The starting design was a nanobody directed at a DUF1476 domain-containing protein from Alphaproteobacteria, and it sat against the target's helices using all three CDRs and part of its framework. None of the binders here was made or assayed, so every structure and binding effect is a prediction. Residues are numbered sequentially along each chain, not by an antibody scheme.

Target: MKTYDNPGKASEKKFVLEAQQEFKAESRRNKKLAVWVGELLGKSEKETKSYVTEVIMADMEEAGDEDVFRKIRADLDAANLDISDTVLRDRMRLLMEEAREEIAAEAGLL

Starting design: QVQLVESGGGLVQVGGSLRLSCVVSGSIFSRRIVGWYRQAPGKRREMVADIDRRGYAIYAGSVKGRFTISRDNAKKTSYLQMNNVKPEDTGVYYCRLLSWVTYWGQGTQVTVSS

A model of the two together, with the target as the first chain:
Amino acid sequence: MKTYDNPGKASEKKFVLEAQQEFKAESRRNKKLAVWVGELLGKSEKETKSYVTEVIMADMEEAGDEDVFRKIRADLDAANLDISDTVLRDRMRLLMEEAREEIAAEAGLL
Amino acid sequence: QVQLVESGGGLVQVGGSLRLSCVVSGSIFSRRIVGWYRQAPGKRREMVADIDRRGYAIYAGSVKGRFTISRDNAKKTSYLQMNNVKPEDTGVYYCRLLSWVTYWGQGTQVTVSS
């Protein structure tokens, strides 16, 4: 534990754990978002499970949420659903807040 | 465990009103989106309305102006006020709590008669 316990190593370990929590929360948010949108689109449970994969894959393309937003925007437009951009972004933000809370609770941080 | 129990369904005449209730057991109610969905025979389940924890509601076009969703976080209850009902409103109405694990109620039948 001598040199491996220096303050710099402890800070690096904490950063890795926080990044892992944020990644879990983002995955959780994408599942929640895909379930919500899938049901707006009238998808069956099986179709919704496939949609979850589509949303997760969209999120892996670039930093931030713009690829996910664009995918869902396109899907809503194709279905002629009248959900504004403001409502969609607000729900995405809300679901991310929920996901962070759930992940933190599961890890014993709340 | 989360349980959702719908009530208030029944027979209602065209143009009439009906109020559905969904009581949720469990601590997650106040922090989650609550939705009402319906399924008519031979059709896919469709969204009717949902409401987030801040009280902002979204409605399907077919019910906008006629139905109102609300929530009472202290009672862990969501309400769906159905006004000016039409025959196409007939179906089983389900309450749903949006989470990473989907929670559905058993449903309550609404039948609109002329």
């Amino acid at each position: 534990m001598k040199t491996y316990d220096n303050p710099g190593k402890a800070s690096e370990k904490k950063f890795v754990l926080e990044a892992q929590q944020e990644f879990k929360a983002e995955s959780r948010r994408n599942k929640k978002l895909a379930v919500w949108v899938g049901e707006l689109l009238g998808k069956s449970e099986k179709e919704t499970k496939s949609y979850v994969t589509e949303v997760i894959m969209a999120d892996m393309e670039e930093a931030g949420d713009e690829d996910v937003f664009r995918k869902i925007r396109a899907d809503l437009d194709a279905a002629n659903l009248d959900i504004s951009d403001t409502v969609l972004r607000d729900r995405m933000r809300l679901l991310m807040e929920e996901a962070r809370e759930e992940i933190a609770a599961e890890a014993g941080l709340l | 465990q989360v349980q959702l129990v719908e009530s208030g369904g029944g027979l209602v005449q065209v143009g009439g009103s009906l109020r559905l209730s969904c009581v949720v057991s469990g601590s997650i109610f106040s922090r989650r989106i609550v939705g009402w969905y319906r399924q008519a025979p031979g059709k896919r389940r469709e969204m009717v309305a949902d409401i987030d924890r801040r009280g902002y509601a979204i409605y399907a076009g077919s019910v906008k102006g006629r139905f109102t969703i609300s929530r009472d976080n202290a009672k862990k209850t969501s309400y769906l006020q159905m006004n000016n009902v039409k025959p196409e409103d007939t179906g089983v109405y389900y309450c749903r709590l949006l989470s990473w694990v989907t929670y559905w109620g058993q449903g309550t039948q609404v039948t609109v008669s002329s």

CDR1 and CDR2 lay along the target's helical stretch from V87 to E102, where binder arginines met acidic side chains and binder I33 and I58 supplied nonpolar contact. CDR3 covered target R28, V35, W36 and E39, while framework residues reached target E39, L40, G42 and E47. This design served as the first reference, the best so far, against which a mutant was judged.

The first mutant was R53Y+T102I. Binder R53, in CDR2, had rested on target L94 and formed salt bridges with E97 and E101, while T102, in CDR3, had only grazed target V35 and E39. The predicted effect was strongly negative. Y53 kept only the L94 contact, I102 brushed V35, and binder L98 came away from target V35 and W36. Although binder R31 and R32 picked up new salt bridges, losing the charge at 53 was a plausible cause, but the mutations were not separated.

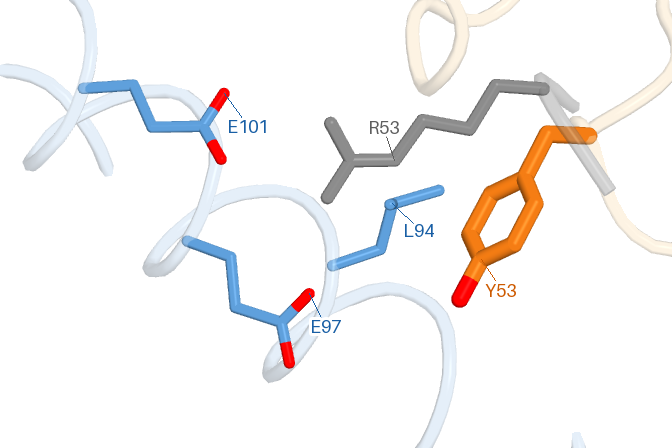
R53Y beside target L94, E97 and E101, with the old side chain in gray, the new one in orange and target residues in blue. Throughout, dashed lines are the polar contacts of just the one model drawn; only those that persist from model to model count as bonds in the text.

W100G+V101G removed neighboring side chains in CDR3. Binder W100 had leaned on target R28, and V101 had no lasting contact. The pair was predicted to be harmless, though no improvement, and was not kept. G100 lay only loosely near target K31, K32 and E102, suggesting that the tryptophan's contact contributed little.

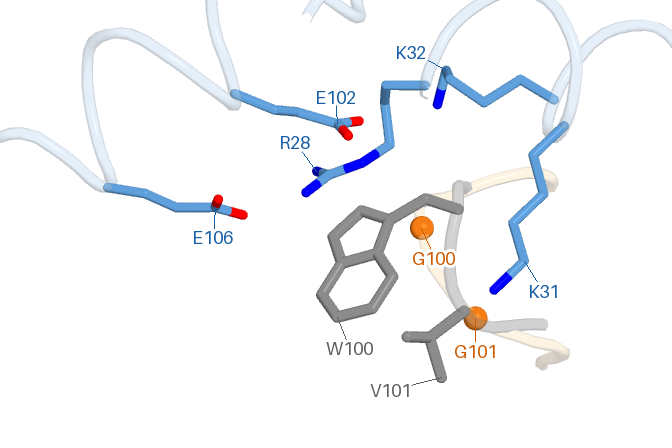
W100G+V101G with target R28, K31, K32, E102 and E106.

R32N changed a CDR1 arginine that had paired with target E102 while sitting close to the positive charge of target K32. The predicted effect was positive, and this mutant became the reference. N32 made only glancing contact with target K32, E98 and E102. Relief from the repulsion probably outweighed the lost salt bridge.

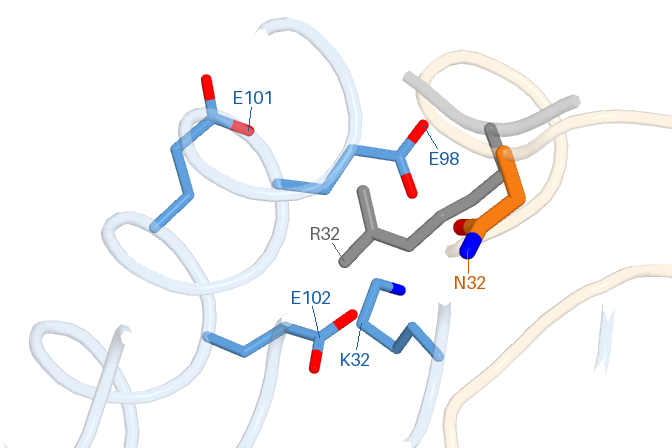
R32N with target K32, E98, E101 and E102.

In CDR2, D50N replaced an aspartate that had hydrogen-bonded to target W36 and formed a salt bridge with R91. It was predicted to be very harmful, and the mutant could not be placed reliably on the target. Asparagine is about the same size and can still form hydrogen bonds, so the negative charge facing R91 was probably essential.

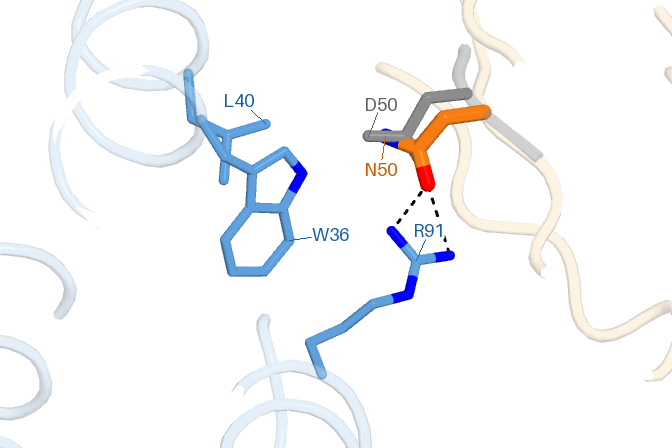
D50N with target W36, L40 and R91.

A57E+W100Y combined a CDR2 position that had no steady contact with the CDR3 tryptophan, which in the reference lay against target R28 and K31. The combination was predicted to be helpful and was carried forward alongside R32N. E57 also stayed clear of the target, Y100 rested on R28, and binder R54 gained contact with target L94. These small shifts did not clearly explain the gain, and neither mutation could be credited alone.

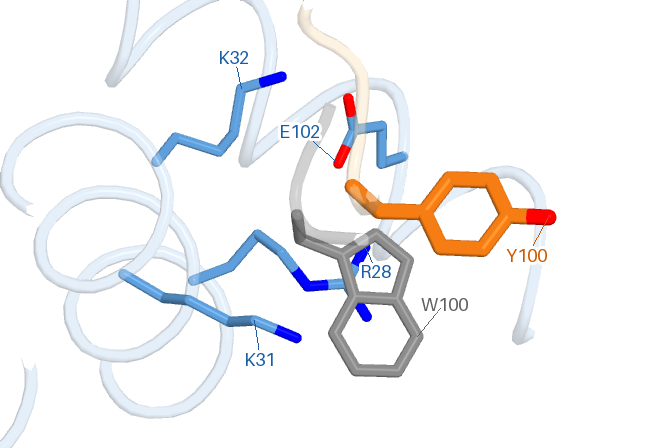
W100Y with target R28, K31, K32 and E102.

I33R altered the CDR1 isoleucine that had nestled against target R91 and L94. A large negative effect was predicted, with no dependable binding pose. A long, charged side chain probably fitted this nonpolar contact poorly and would also have been repelled by R91.

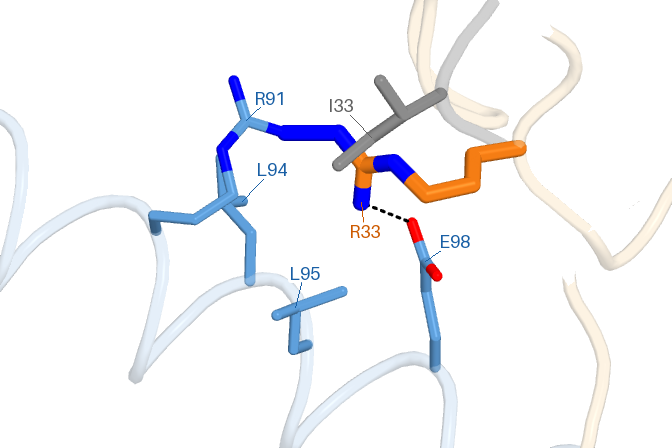
I33R with target R91, L94, L95 and E98.

Binder I58, in CDR2, had pressed against target W36, V87 and R91 and was mutated in I58E. This was predicted to be severely harmful, and the model settled on no convincing complex. Although R91 offered a possible charge partner, burying a carboxylate against W36 and V87 likely cost much more than it returned.

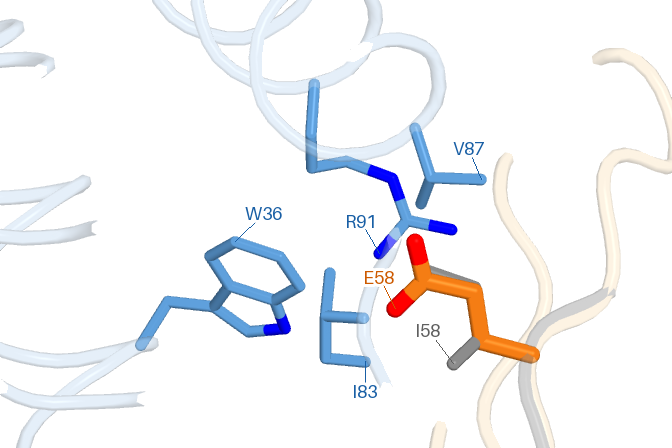
I58E laid onto the reference pose, with target W36, I83, V87 and R91.

R53H changed on its own the arginine that had lain on target L94 and bridged to E97 and E101. Its predicted effect was strongly negative. H53 still touched L94, but the salt bridges disappeared and binder R54 slipped off L94. Histidine is shorter and mostly neutral, so this result, like the earlier one with tyrosine, pointed to a need for a long, positive side chain.

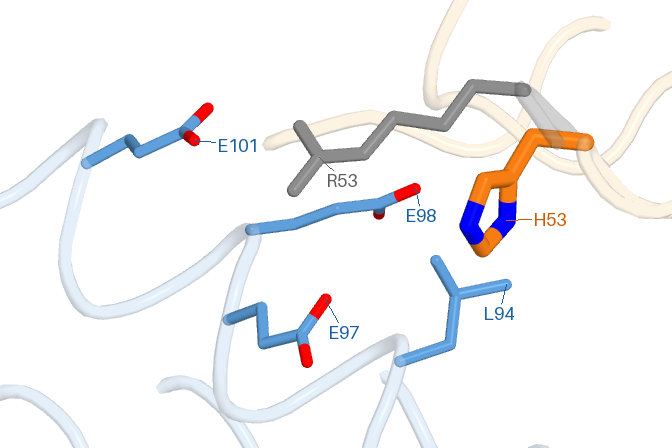
R53H with target L94, E97, E98 and E101.

T102S took a methyl group off a CDR3 threonine that by then donated a hydrogen bond to target E39. The mutation was predicted to be helpful, and it joined the reference. S102 made the same hydrogen bond, so the contacts did not explain the improvement. The smaller side chain may simply have fitted more easily.

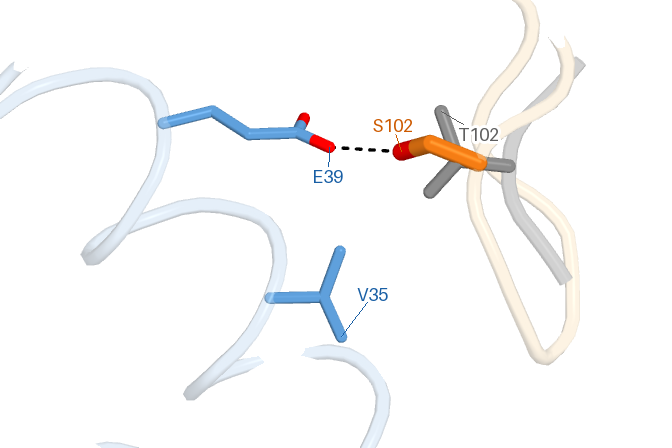
T102S with target V35 and E39.

Nearby in CDR3, S99V replaced a serine that had scarcely reached target K32 and E102. The predicted effect was neutral, so serine stayed. V99 formed a backbone hydrogen bond with target K32, but that new contact evidently brought no net benefit.

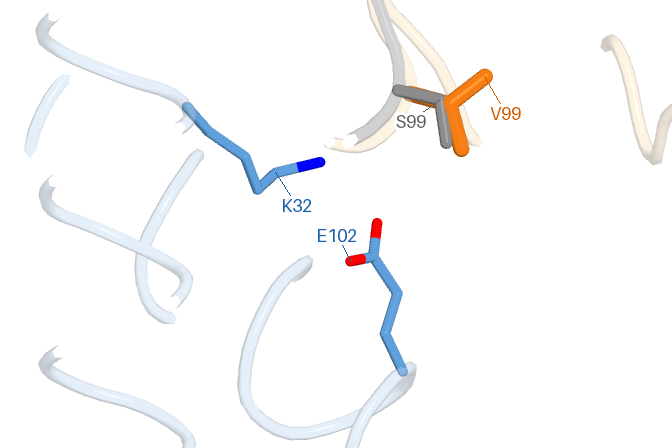
S99V with target K32 and E102.

D52F+R53S changed adjacent CDR2 residues. Binder D52 had touched target L94 while lying near the like charge of D90, and R53 had held target L94, E97 and E101. Together the mutations were predicted to be very harmful, leaving no trustworthy pose. Serine could not have kept the arginine's salt bridges, and phenylalanine may have crowded the interface, but their shares of the damage were unresolved.

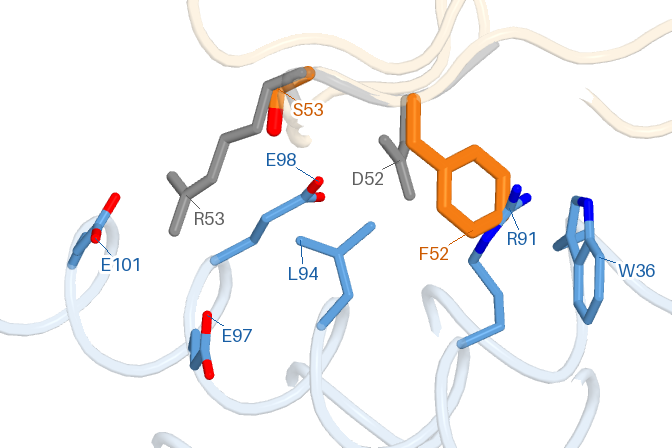
D52F+R53S laid onto the reference pose, with target W36, R91, L94, E97, E98 and E101.

S102D put a carboxylate in place of the binder hydroxyl that had bonded to target E39. The predicted effect was negative. D102 lost that bond and sat near the like charge of target E45, and binder W104 parted from E39. New contacts from binder D52 and Y56 to target R91, and from binder R96 to E39, did not compensate. Aspartate, unable to donate a hydrogen bond, seemed a poor match for this acidic patch.

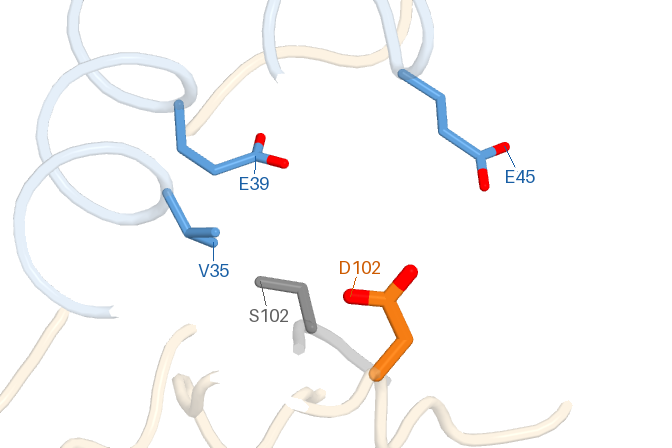
S102D with target V35, E39 and E45.

Y100I exchanged the CDR3 ring that had rested on target R28 and K31 for a branched aliphatic group. It was predicted to be harmless but offered no gain, and tyrosine was retained. I100 touched the same residues, while binder Y56 lost target V87 and binder I58 lost R91. As the glycine mutant had suggested, position 100 did not appear to need an aromatic ring.

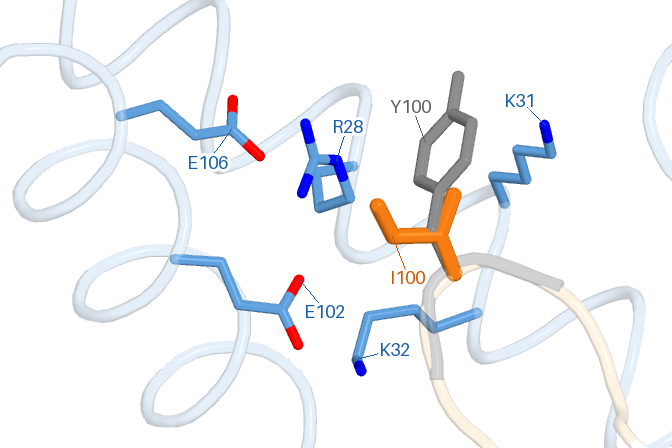
Y100I with target R28, K31, K32, E102 and E106.

D52Y changed only the binder aspartate that had sat on target L94, close to D90. The prediction was a large negative effect, and no reliable pose emerged. Removing an apparent repulsion was therefore not enough. The ring may have been too bulky, or the aspartate may have supported the loop and complemented target R91, with which it had paired in the starting design.

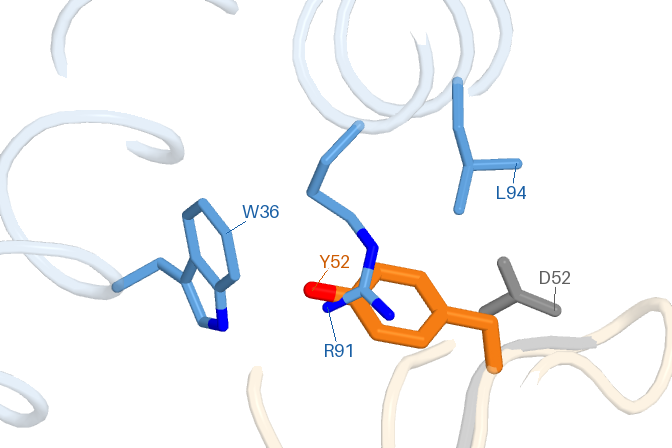
D52Y laid onto the reference pose, with target W36, R91 and L94.

D50Y introduced a ring where the binder's aspartate had engaged target W36 and R91. The mutation was predicted to be highly harmful, with the binder's placement left uncertain. Bulk may have contributed, but since the much smaller asparagine had fared similarly, the missing charge was the simplest shared explanation.

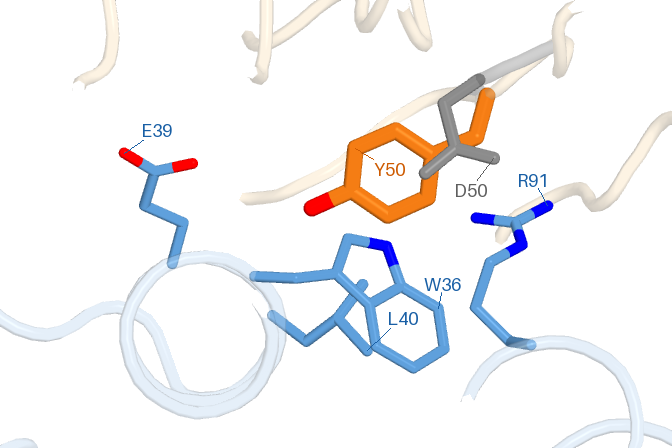
D50Y laid onto the reference pose, with target W36, E39, L40 and R91.

With S102N, a neutral amide replaced the binder serine that had hydrogen-bonded to target E39. The predicted effect was strongly negative. N102 lost the bond and merely skimmed target E45, although binder Y56 and R96 gained contacts with target R91 and E39, respectively. Charge repulsion could thus not be the whole story at 102, where a short hydroxyl seemed best placed to reach E39.

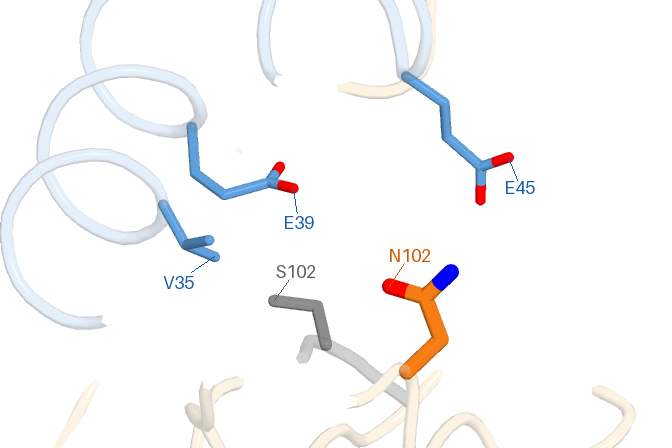
S102N with target V35, E39 and E45.

R54F replaced a CDR2 arginine that had formed a salt bridge with target D90 and leaned on L94. It was predicted to be harmful. F54 kept the L94 contact, and backbone hydrogen bonds appeared from binder Y56 to target R91 and from binder S99 to target K32. Binder D52 also no longer lay close to D90, yet these changes apparently did not repay the lost salt bridge.

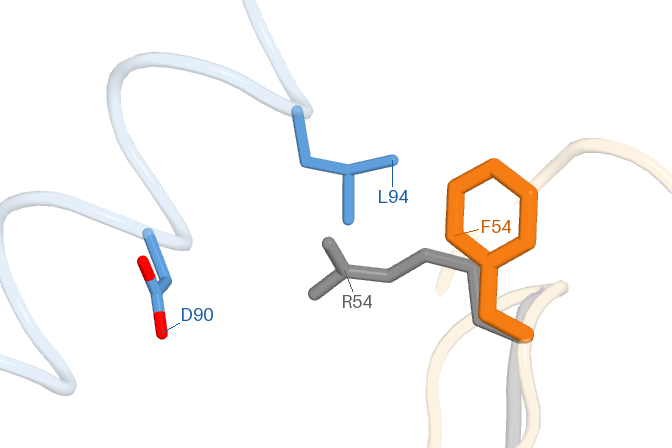
R54F with target D90 and L94.

D52F+E57A put a ring in place of the aspartate by target L94 and D90, and returned binder position 57, which had no steady contact, to alanine. A strongly negative effect was predicted, and the complex had no credible pose. Phenylalanine was the likelier cause, since every mutant with a ring at 52 had behaved this way, although a contribution from E57A could not be excluded.

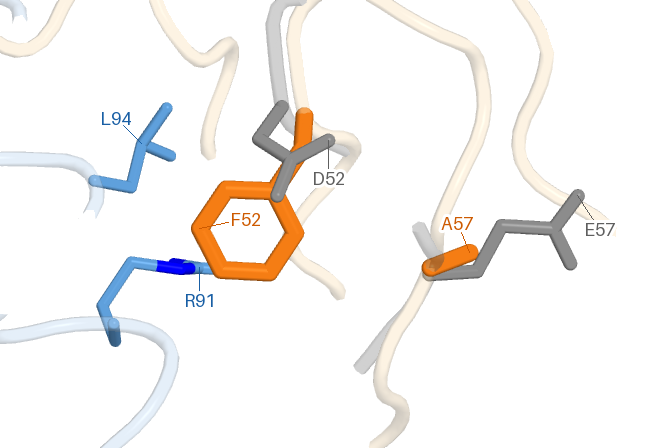
D52F+E57A laid onto the reference pose, with target R91 and L94.

S102R placed a long, positive side chain where the binder's serine had bonded to target E39. This was predicted to be very harmful. Instead of pairing with E39, R102 ended up near the like charge of target K31, and binder Y100 lost target R28. Arginine probably overshot the acidic partner, again consistent with a site suited to a small hydroxyl.

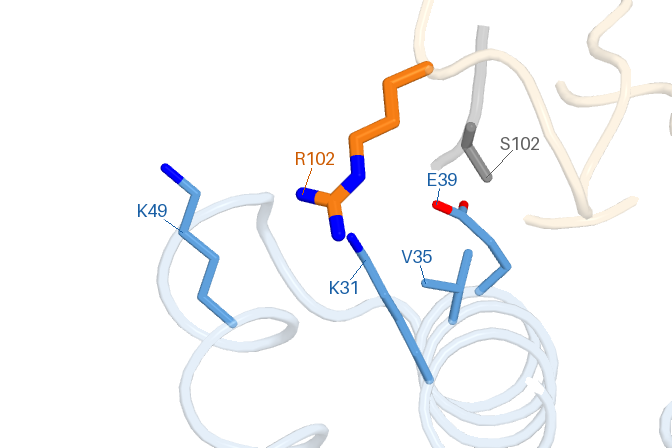
S102R with target K31, V35, E39 and K49.

The best design overall was the reference carrying R32N+A57E+W100Y+T102S. Its predicted binding was far better than that of the starting design, and its interface was modelled with confidence.

Final design: QVQLVESGGGLVQVGGSLRLSCVVSGSIFSRNIVGWYRQAPGKRREMVADIDRRGYEIYAGSVKGRFTISRDNAKKTSYLQMNNVKPEDTGVYYCRLLSYVSYWGQGTQVTVSS

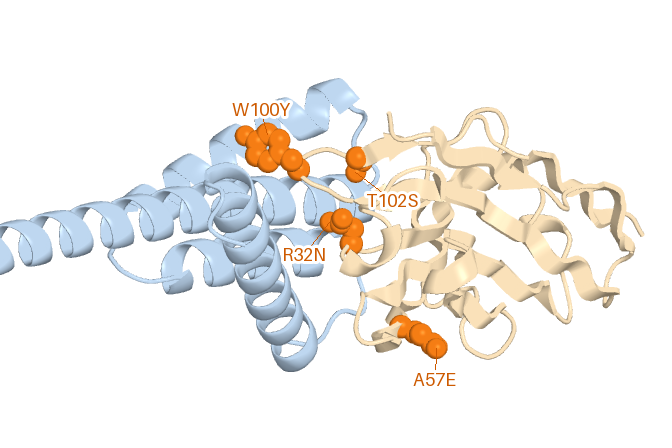
The final complex, with the target in pale blue, the binder in pale orange and the side chains that differ from the start as orange spheres.

Taken together, the predictions favored an interface centered on target W36, R91 and L94 and flanked by salt bridges. On the binder, that meant aspartate at 50 for target R91 and W36, nonpolar isoleucines at 33 and 58, and aspartate rather than a ring at 52. Arginine was preferred at 53 for target E97 and E101, and at 54 for target D90. Binder 102 did best with a small hydroxyl for target E39, and binder 32 with a neutral asparagine beside target K32, while 99 to 101 tolerated change. Binder R31, Y37, R44, M47, Y56, R96, L98 and W104 also made contacts, but their importance went untested. The changes to avoid, by these predictions, were charges at 33 or 58, loss of the charge at 50, 53 or 54, aromatic bulk at 52, and larger or charged side chains at 102.